The starting design is an antibody Fv modelled against an ImmA/IrrE family metallo-endopeptidase from Clostridium.

Target: MLNHINILGINYKIKYLNDLIERENLYGEIDYHKQTIRIDESMRRDRKVRTLIHEILHGIMESLGYNDINCDEEKIQNISNALYLLLENNPKLLSLFSLR

Starting design: VH: QVQLVQSGAEVKKPGSSVKVSCKASGGIFRRDVFSWVRQAPGQGLEWMGGIAVKYNYANYAQKFQGRVTITADESTSTAYMELSSLRSEDTAVYYCARIPYRYHPFYPNPEKNLPIWGQGTTVTVSS VL: QSALTQPASVSASPGQSITISCTGTSSDVRFRNYVSWYQQHPGKAPKLLIFDVSKRPSGVSHRFSGSKSGNTASLTISGLQAEDEADYYCSSRPINNIWVFGTGTKVTVL

The predicted pose of the binder on its target:
Amino acid sequence: MLNHINILGINYKIKYLNDLIERENLYGEIDYHKQTIRIDESMRRDRKVRTLIHEILHGIMESLGYNDINCDEEKIQNISNALYLLLENNPKLLSLFSLR
Amino acid sequence: QVQLVQSGAEVKKPGSSVKVSCKASGGIFRRDVFSWVRQAPGQGLEWMGGIAVKYNYANYAQKFQGRVTITADESTSTAYMELSSLRSEDTAVYYCARIPYRYHPFYPNPEKNLPIWGQGTTVTVSS
Amino acid sequence: QSALTQPASVSASPGQSITISCTGTSSDVRFRNYVSWYQQHPGKAPKLLIFDVSKRPSGVSHRFSGSKSGNTASLTISGLQAEDEADYYCSSRPINNIWVFGTGTKVTVL
Repeated sequence: MLNHINILGINYKIKYLNDLIERENLYGEIDYHKQTIRIDESMRRDRKVRTLIHEILHGIMESLGYNDINCDEEKIQNISNALYLLLENNPKLLSLFSLR
Repeated sequence: QVQLVQSGAEVKKPGSSVKVSCKASGGIFRRDVFSWVRQAPGQGLEWMGGIAVKYNYANYAQKFQGRVTITADESTSTAYMELSSLRSEDTAVYYCARIPYRYHPFYPNPEKNLPIWGQGTTVTVSS
Repeated sequence: QSALTQPASVSASPGQSITISCTGTSSDVRFRNYVSWYQQHPGKAPKLLIFDVSKRPSGVSHRFSGSKSGNTASLTISGLQAEDEADYYCSSRPINNIWVFGTGTKVTVL
């Protein structure tokens, strides 16, 4: 599983934690100050990946200063779901970056 | 248990300012949206503004733009609303409310994130 | 932030059912899909009855139900009781730090 990610020049550590859902009522959360993304470990892989993309999109919006979008969880969810499906259904898109 | 405790009643003169506090206990303060809603005597609920603490981002109702400032202090788990240039028509009960993110699927149990209201703060503006 | 439009008052006898409408002027689907309903008795803070159009919090009577059709959300109170006499507000949150309330409806139990 992915453990680090660079979002617009900022490195985030990705931590997979037990009981994040039970203890904090969260699937995942980005922390801009600590530069960490926390993901609940108990979720199925597809839910973990969708949650990760959702938090990455928050990271992008934070770095761009788009607070109105960043505060809109429904829009972030809808865009992140669209990105997930685009990448899942078009694996050759990612291959364009590895053919170099 | 999540609770919101607001500062006490205030009597103000026209032209002055008031700053109402809303102290949260329980939950994780930075994850919440804190909104301010007022109700003049015999009138409906009127949203004034709210702050998404995590993003340090406030929105204000157009009617109050320029007169209201909403802030949050993570170190004390306290949200504030300051209303300036007070008029007699600003006489109302001022509520704070903790507004959860309810846009599932990013809340496993959305019932745990239902809005919580403070007890209200009466502000009376008279000369 | 334009208010959501509600009837000013509705009345009925005990045991009857009433329906309160809530209509937004915005085409934003979030006004239709994320409607909440509040009950307020005199001198008290609003109490949440319905969230996400039709969901009841724990401890809220099954006599309260919510629905939507087109641009209108509705609260139905079945088996009307004396304690249901109160003001009722719909609300919506188009984004997390914006909140819109309806104009309010006074329910009178005859």

Heavy and light chain residues carry the prefixes H: and L:, and target residues carry none. Numbering is sequential along each chain, rather than by an antibody scheme. All structures and binding changes here are computed, not measured in the lab.

CDR-H3 stretches from the target's I21 and the N25–Y27 loop across to helical residues H54, E73 and Q77. CDR-H2 rests against Y32 and the N67–C71 stretch, while CDR-L3 meets C71 and D72. Arginines in CDR-H1 and CDR-L1 pair with acidic side chains. Each variant is compared with the parent sequence, the best design so far.

## Variant 1: H:P108I and L:R30K

Problem: H:P108 in CDR-H3 packs against I21, N25, L26 and Y27, and L:R30 in CDR-L1 forms salt bridges with D72 and E74. Would H:P108I with L:R30K disrupt binding?

Solution: Yes, predicted binding drops, and the parent stays. No reliable pose emerges. Losing proline's rigidity or arginine's reach could be responsible.

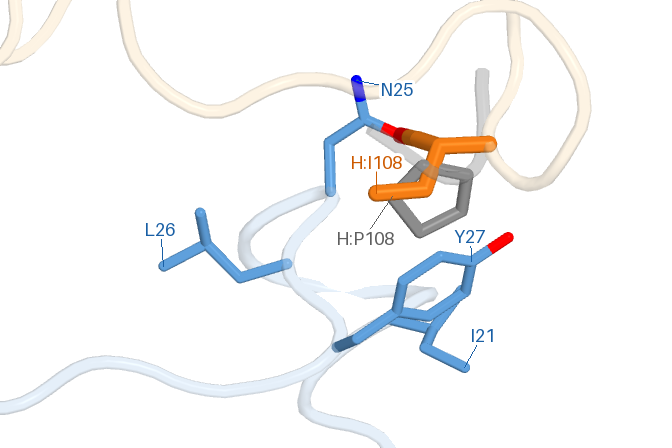
H:P108I beside I21, N25, L26 and Y27, with the old side chain gray, the new one orange and target residues blue. Each close-up shows one of several predicted models, with close polar atoms joined by dashes; the text follows the consensus of the predictions, so the two can differ.

## Variant 2: H:Y57R and H:Y107P

Problem: H:Y57 in CDR-H2 lies against N67, D68 and C71, while H:Y107 in CDR-H3 only grazes N25 and Y27. Do H:Y57R and H:Y107P bring about stronger binding?

Solution: No, modelled binding weakens, so both are dropped. The pose is uncertain. Arginine may replace the ring's packing poorly, or proline may distort CDR-H3.

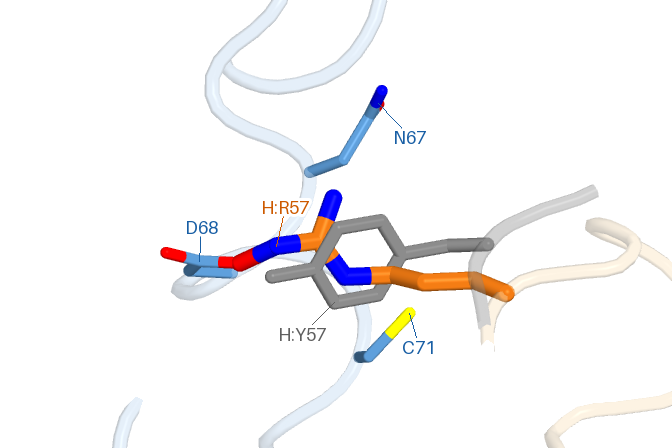
H:Y57R with N67, D68 and C71.

## Variant 3: H:K54I and L:N96D

Problem: H:K54 in CDR-H2 hydrogen-bonds to the I30 backbone and leans on Y32. L:N96 in CDR-L3 packs on C71 and hydrogen-bonds to its backbone. Is the H:K54I, L:N96D variant a poorer binder?

Solution: No, it is predicted to bind far better and becomes the parent. H:I54 gives up the hydrogen bond but keeps Y32, a natural partner for a hydrophobic side chain. L:D96 makes a backbone-to-backbone hydrogen bond with C71, despite nearing the like-charged E73. L:I95 gains contact with C71, and H:R102 with E73. Better seating around C71 may explain the gain, but this variant cannot divide the credit.

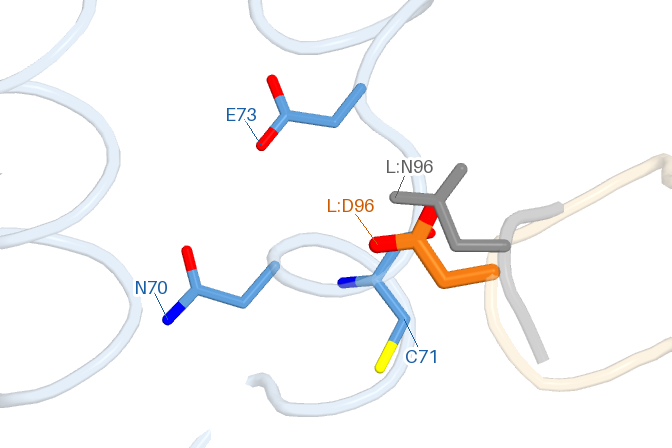
L:N96D with N70, C71 and E73.

## Variant 4: H:Y101G

Problem: In the new parent, H:Y101 in CDR-H3 has no stable target contact. Does H:Y101G retain, exceed or fall short of the parent's binding?

Solution: It exceeds it in the prediction and is carried forward. Glycine makes no stable contact either. The salt bridges from H:R102 to E55 and from L:R32 to E74 disappear, as does the packing of H:H104 on E73. These losses do not explain the gain; perhaps glycine lets the loop settle more comfortably.

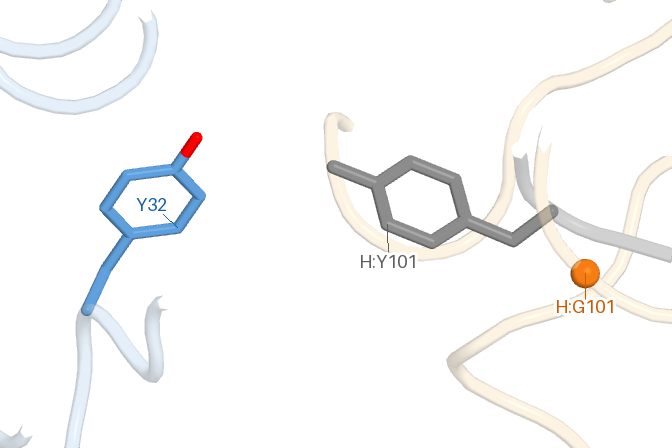
H:Y101G with the target's Y32.

## Variant 5: H:N109R

Problem: H:N109 in CDR-H3 hydrogen-bonds to N25 through its own backbone. Is H:N109R worth synthesizing for tighter binding?

Solution: No, it is expected to bind far worse and is set aside. The model finds no convincing pose. Arginine has the same backbone atoms, so its bulk or charge may unsettle the loop that positions them.

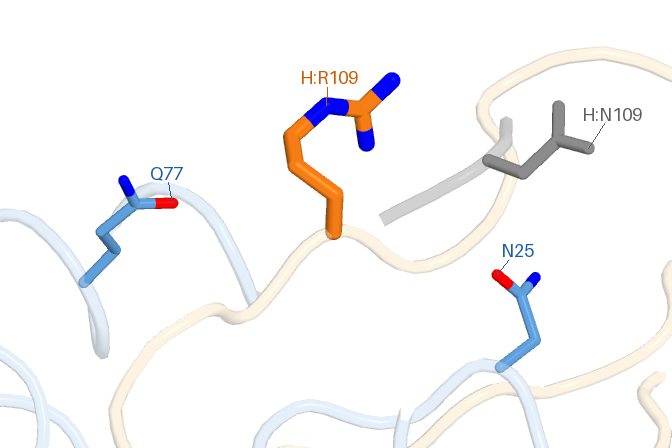
H:N109R laid onto the parent's pose, with N25 and Q77.

## Variant 6: L:D96N

Problem: L:D96 packs on C71 and pairs with it backbone to backbone. Would restoring asparagine, L:D96N, disrupt binding?

Solution: Yes, computed binding falls sharply, so aspartate stays. Asparagine still touches C71 and hydrogen-bonds to its backbone, but the backbone-to-backbone pairing goes. L:I95 loses C71 and D72, and H:I54 loses Y32, while H:H104 picks up E73 and Q77. This isolates aspartate's value, which plausibly lies in positioning CDR-L3.

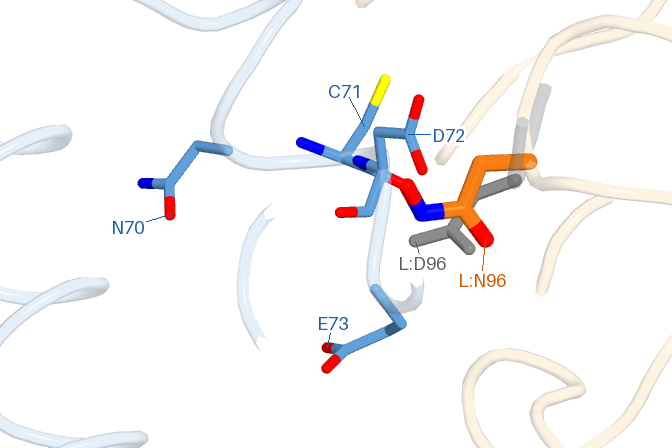
L:D96N with N70, C71, D72 and E73.

## Variant 7: H:A52L and H:Y55F

Problem: In CDR-H2, H:A52 just brushes C71. H:Y55 hydrogen-bonds to Y32 and packs against Y32, N67, N70 and C71. Do H:A52L and H:Y55F bring about stronger binding?

Solution: No, predicted binding weakens greatly, and the parent stands. Leucine still only brushes C71. Phenylalanine, lacking the hydroxyl, loses the Y32 hydrogen bond and the N67 contact, although H:Y57 gains a bond to D68. Either the missing hydroxyl or leucine's bulk could be at fault.

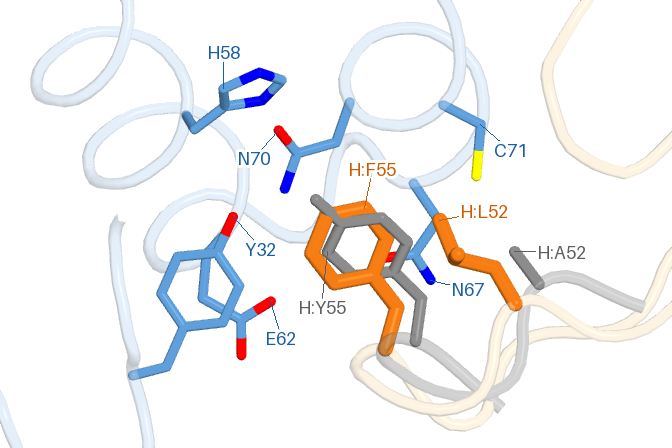
H:Y55F and H:A52L with Y32, N67, N70 and C71.

## Variant 8: L:R30I

Problem: L:R30 now forms a salt bridge with D72. Is the L:R30I variant a poorer binder?

Solution: No, it is modelled as roughly equivalent, and the parent is kept. Isoleucine makes no lasting target contact, so this salt bridge seems to add little, perhaps because water competes for both charges.

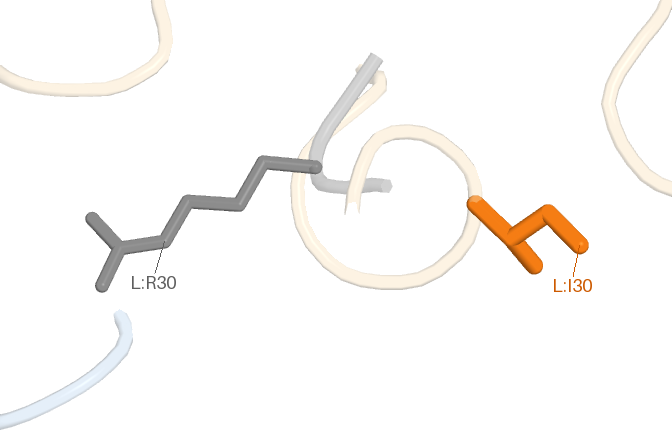
L:R30I, with the old binder laid onto the new pose and no target residue near enough to draw.

## Variant 9: H:R31A and H:Y57G

Problem: H:R31 in CDR-H1 forms salt bridges with E24 and E29, close to the like-charged R38. H:Y57 covers N67, D68 and C71. Does H:R31A with H:Y57G retain, exceed or fall short of the parent's binding?

Solution: It falls far short in the prediction and is discarded. No dependable pose remains. Charge pairing and aromatic packing are stripped away together, so their shares of the loss are unknown.

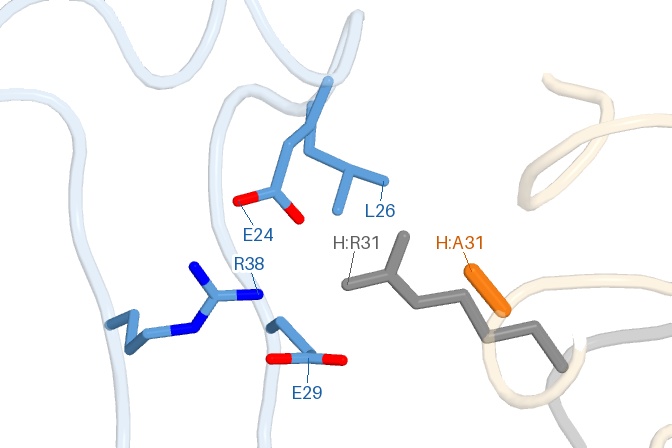
H:R31A with E24, L26, E29 and R38.

## Variant 10: H:P108V

Problem: H:P108 nestles against I21, N25, L26 and Y27. Is H:P108V worth synthesizing for tighter binding?

Solution: No, it is expected to bind worse, so proline stays. Valine gains a backbone-to-backbone hydrogen bond with N25 but loses L26. The new bond apparently cannot make up for proline's fit and stiffness.

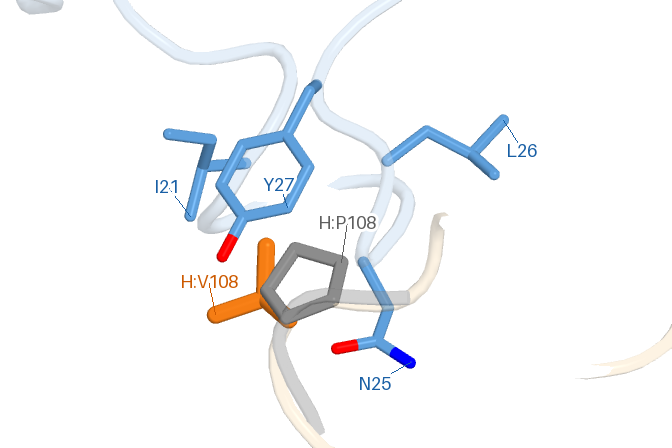
H:P108V with I21, N25, L26 and Y27.

## Variant 11: H:Y55Q

Problem: H:Y55 spans Y32, N67, N70 and C71, with a hydrogen bond to Y32. Would H:Y55Q disrupt binding?

Solution: Yes, modelled binding declines, and tyrosine is kept. Glutamine hydrogen-bonds to the N67 backbone and packs on N70, but lets go of Y32 and C71. H:Y57 and H:N59 gain bonds to D68, yet scattered polar contacts seem a poor substitute for the ring and its hydroxyl.

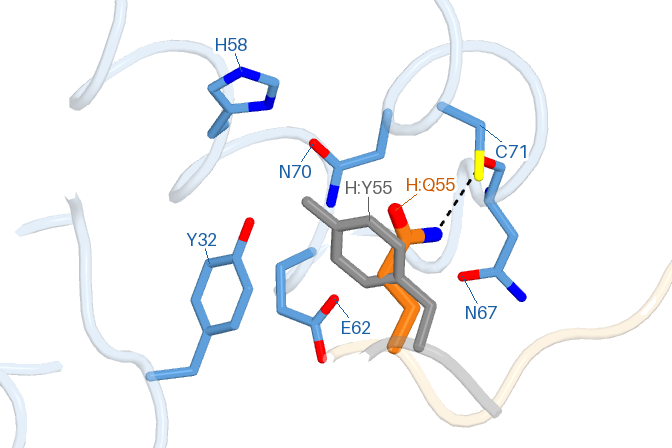
H:Y55Q with Y32, N67, N70 and C71.

## Variant 12: H:P108F

Problem: H:P108 sits on the largely hydrophobic patch of I21, N25, L26 and Y27. Does H:P108F bring about stronger binding?

Solution: No, computed binding weakens, and the parent remains. Like valine, phenylalanine hydrogen-bonds to N25 through its backbone and loses L26. H:N113 also loses its bond to N25. With both a small and a large hydrophobe faring worse, proline's shape probably matters more than hydrophobic area.

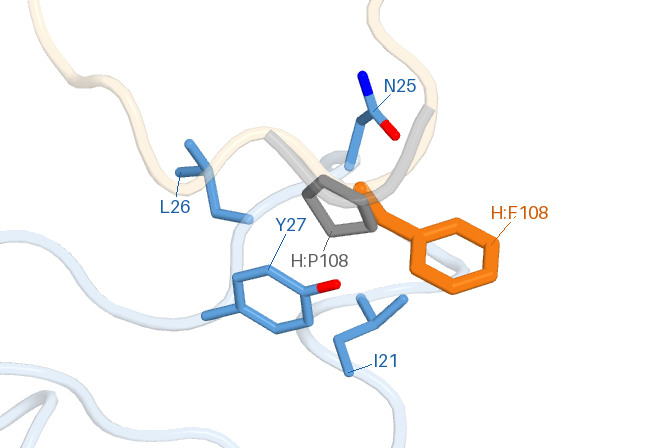
H:P108F with I21, N25, L26 and Y27.

## Variant 13: H:R30S and L:R30G

Problem: H:R30 in CDR-H1 forms a salt bridge with D31, as L:R30 does with D72. Is the H:R30S, L:R30G variant a poorer binder?

Solution: Yes, it is predicted to be poorer and is not adopted. Neither new residue holds a target contact, though L:R32 now pairs with E74. Since L:R30I changed little, suspicion falls on the lost D31 bridge, but glycine might also loosen CDR-L1.

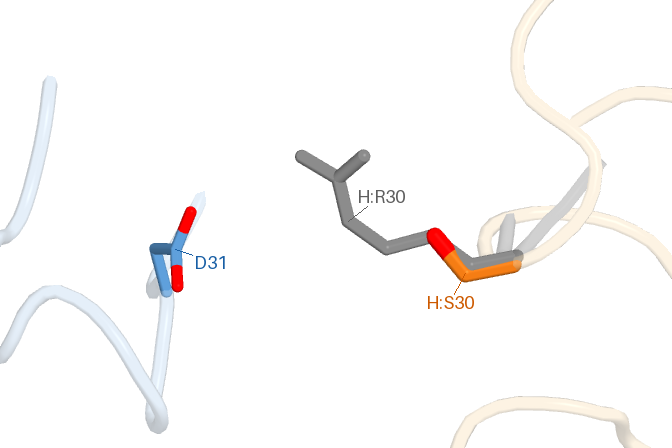
H:R30S with the target's D31.

## Variant 14: H:Y55W and H:Y107F

Problem: H:Y55 hydrogen-bonds to Y32 amid its packing on N67, N70 and C71, and H:Y107 now rests on L26. Does H:Y55W with H:Y107F retain, exceed or fall short of the parent's binding?

Solution: It falls far short in the model, leaving the parent in place. Phenylalanine keeps L26. Tryptophan keeps tyrosine's packing partners but hydrogen-bonds to E62 instead of Y32. Every H:Y55 replacement loses that Y32 bond, which suggests it matters, though H:Y107F may contribute here.

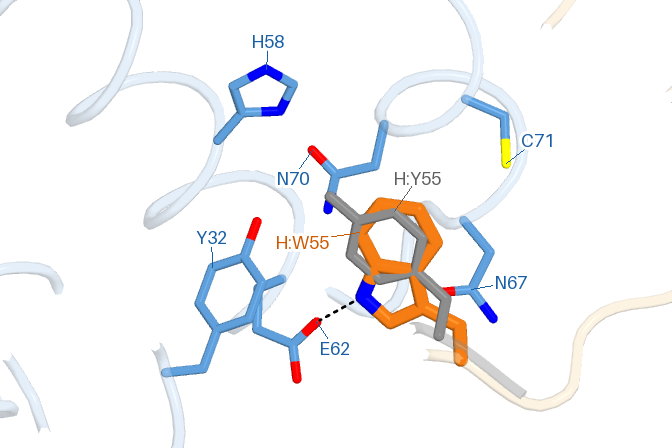
H:Y55W with Y32, E62, N67, N70 and C71.

## Variant 15: H:I54T and H:Y57L

Problem: H:I54 packs on Y32, and H:Y57 on N67, D68 and C71. Is H:I54T with H:Y57L worth synthesizing for tighter binding?

Solution: No, it is expected to bind far worse, and neither replacement is kept. Threonine scarcely reaches Y32, and leucine holds only N67. Both side chains are smaller than those they replace, so thinner CDR-H2 packing is the likely cause.

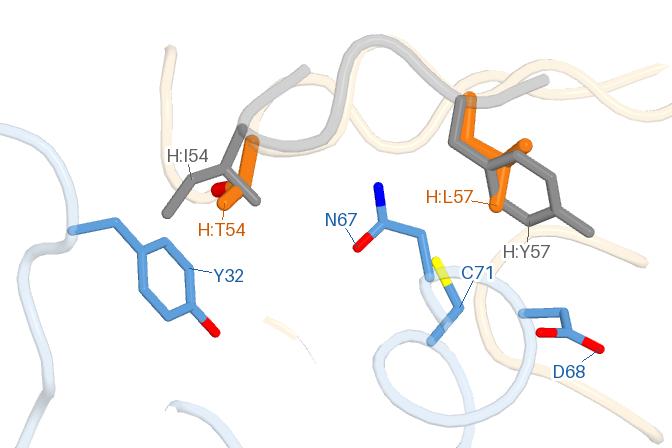
H:Y57L and H:I54T with Y32, N67, D68 and C71.

## Variant 16: H:R102L and H:F106Q

Problem: In CDR-H3, H:R102 packs and forms a salt bridge with E73, and hydrogen-bonds to the N70 backbone. H:F106 lies against Y27, T51 and H54. Would H:R102L with H:F106Q disrupt binding?

Solution: Yes, predicted binding drops, and the parent is retained. Leucine cannot make arginine's polar bonds and only grazes E73. Glutamine keeps H54 and hydrogen-bonds to Q77, but leaves Y27 and T51. Either loss could account for the result.

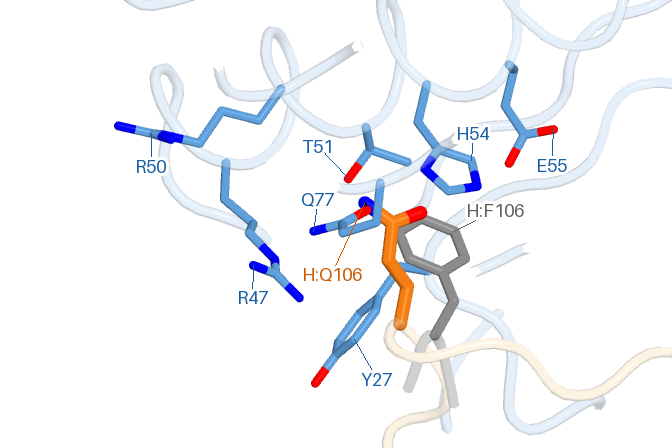
H:F106Q with Y27, T51, H54 and Q77.

## The resulting design

The best design is variant 4, carrying H:K54I, H:Y101G and L:N96D. It is predicted to bind far better than the start, with a confidently modelled interface.

Final design: VH: QVQLVQSGAEVKKPGSSVKVSCKASGGIFRRDVFSWVRQAPGQGLEWMGGIAVIYNYANYAQKFQGRVTITADESTSTAYMELSSLRSEDTAVYYCARIPGRYHPFYPNPEKNLPIWGQGTTVTVSS VL: QSALTQPASVSASPGQSITISCTGTSSDVRFRNYVSWYQQHPGKAPKLLIFDVSKRPSGVSHRFSGSKSGNTASLTISGLQAEDEADYYCSSRPIDNIWVFGTGTKVTVL

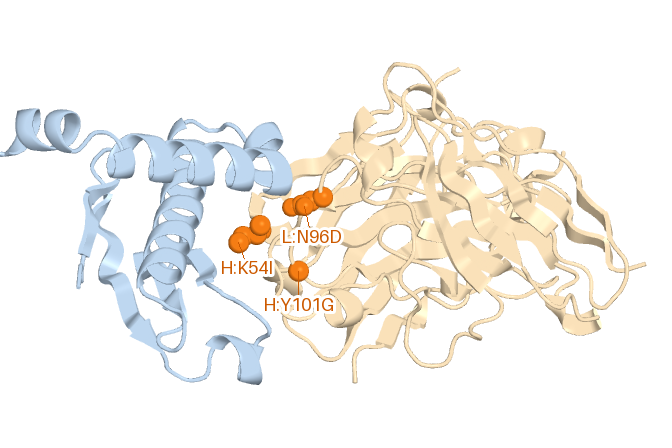
The final complex, with the target pale blue, the binder pale orange and the side chains that differ from the start as orange spheres.

## What this target wants

Single replacements give the firmest lessons. The predictions favor aspartate at L:96 against C71, tyrosine at H:55 bridging Y32 and the N67–C71 stretch, and proline at H:108 on I21 and the N25–Y27 loop. They also prefer glycine to tyrosine at H:101, and asparagine to arginine at H:109.

Paired replacements suggest, less securely, a hydrophobe at H:54 for Y32 and aromatic rings at H:57 and H:106. They also point to arginines at H:30, H:31 and H:102, facing D31, the E24/E29 pair and E73 respectively. The L:R30 salt bridge appears dispensable.

The predictions argue against trading well-fitted rings for extra hydrogen bonds, enlarging H:108, or assuming that an acidic surface welcomes arginine anywhere. Even asparagine for aspartate at L:96 carries a large predicted cost.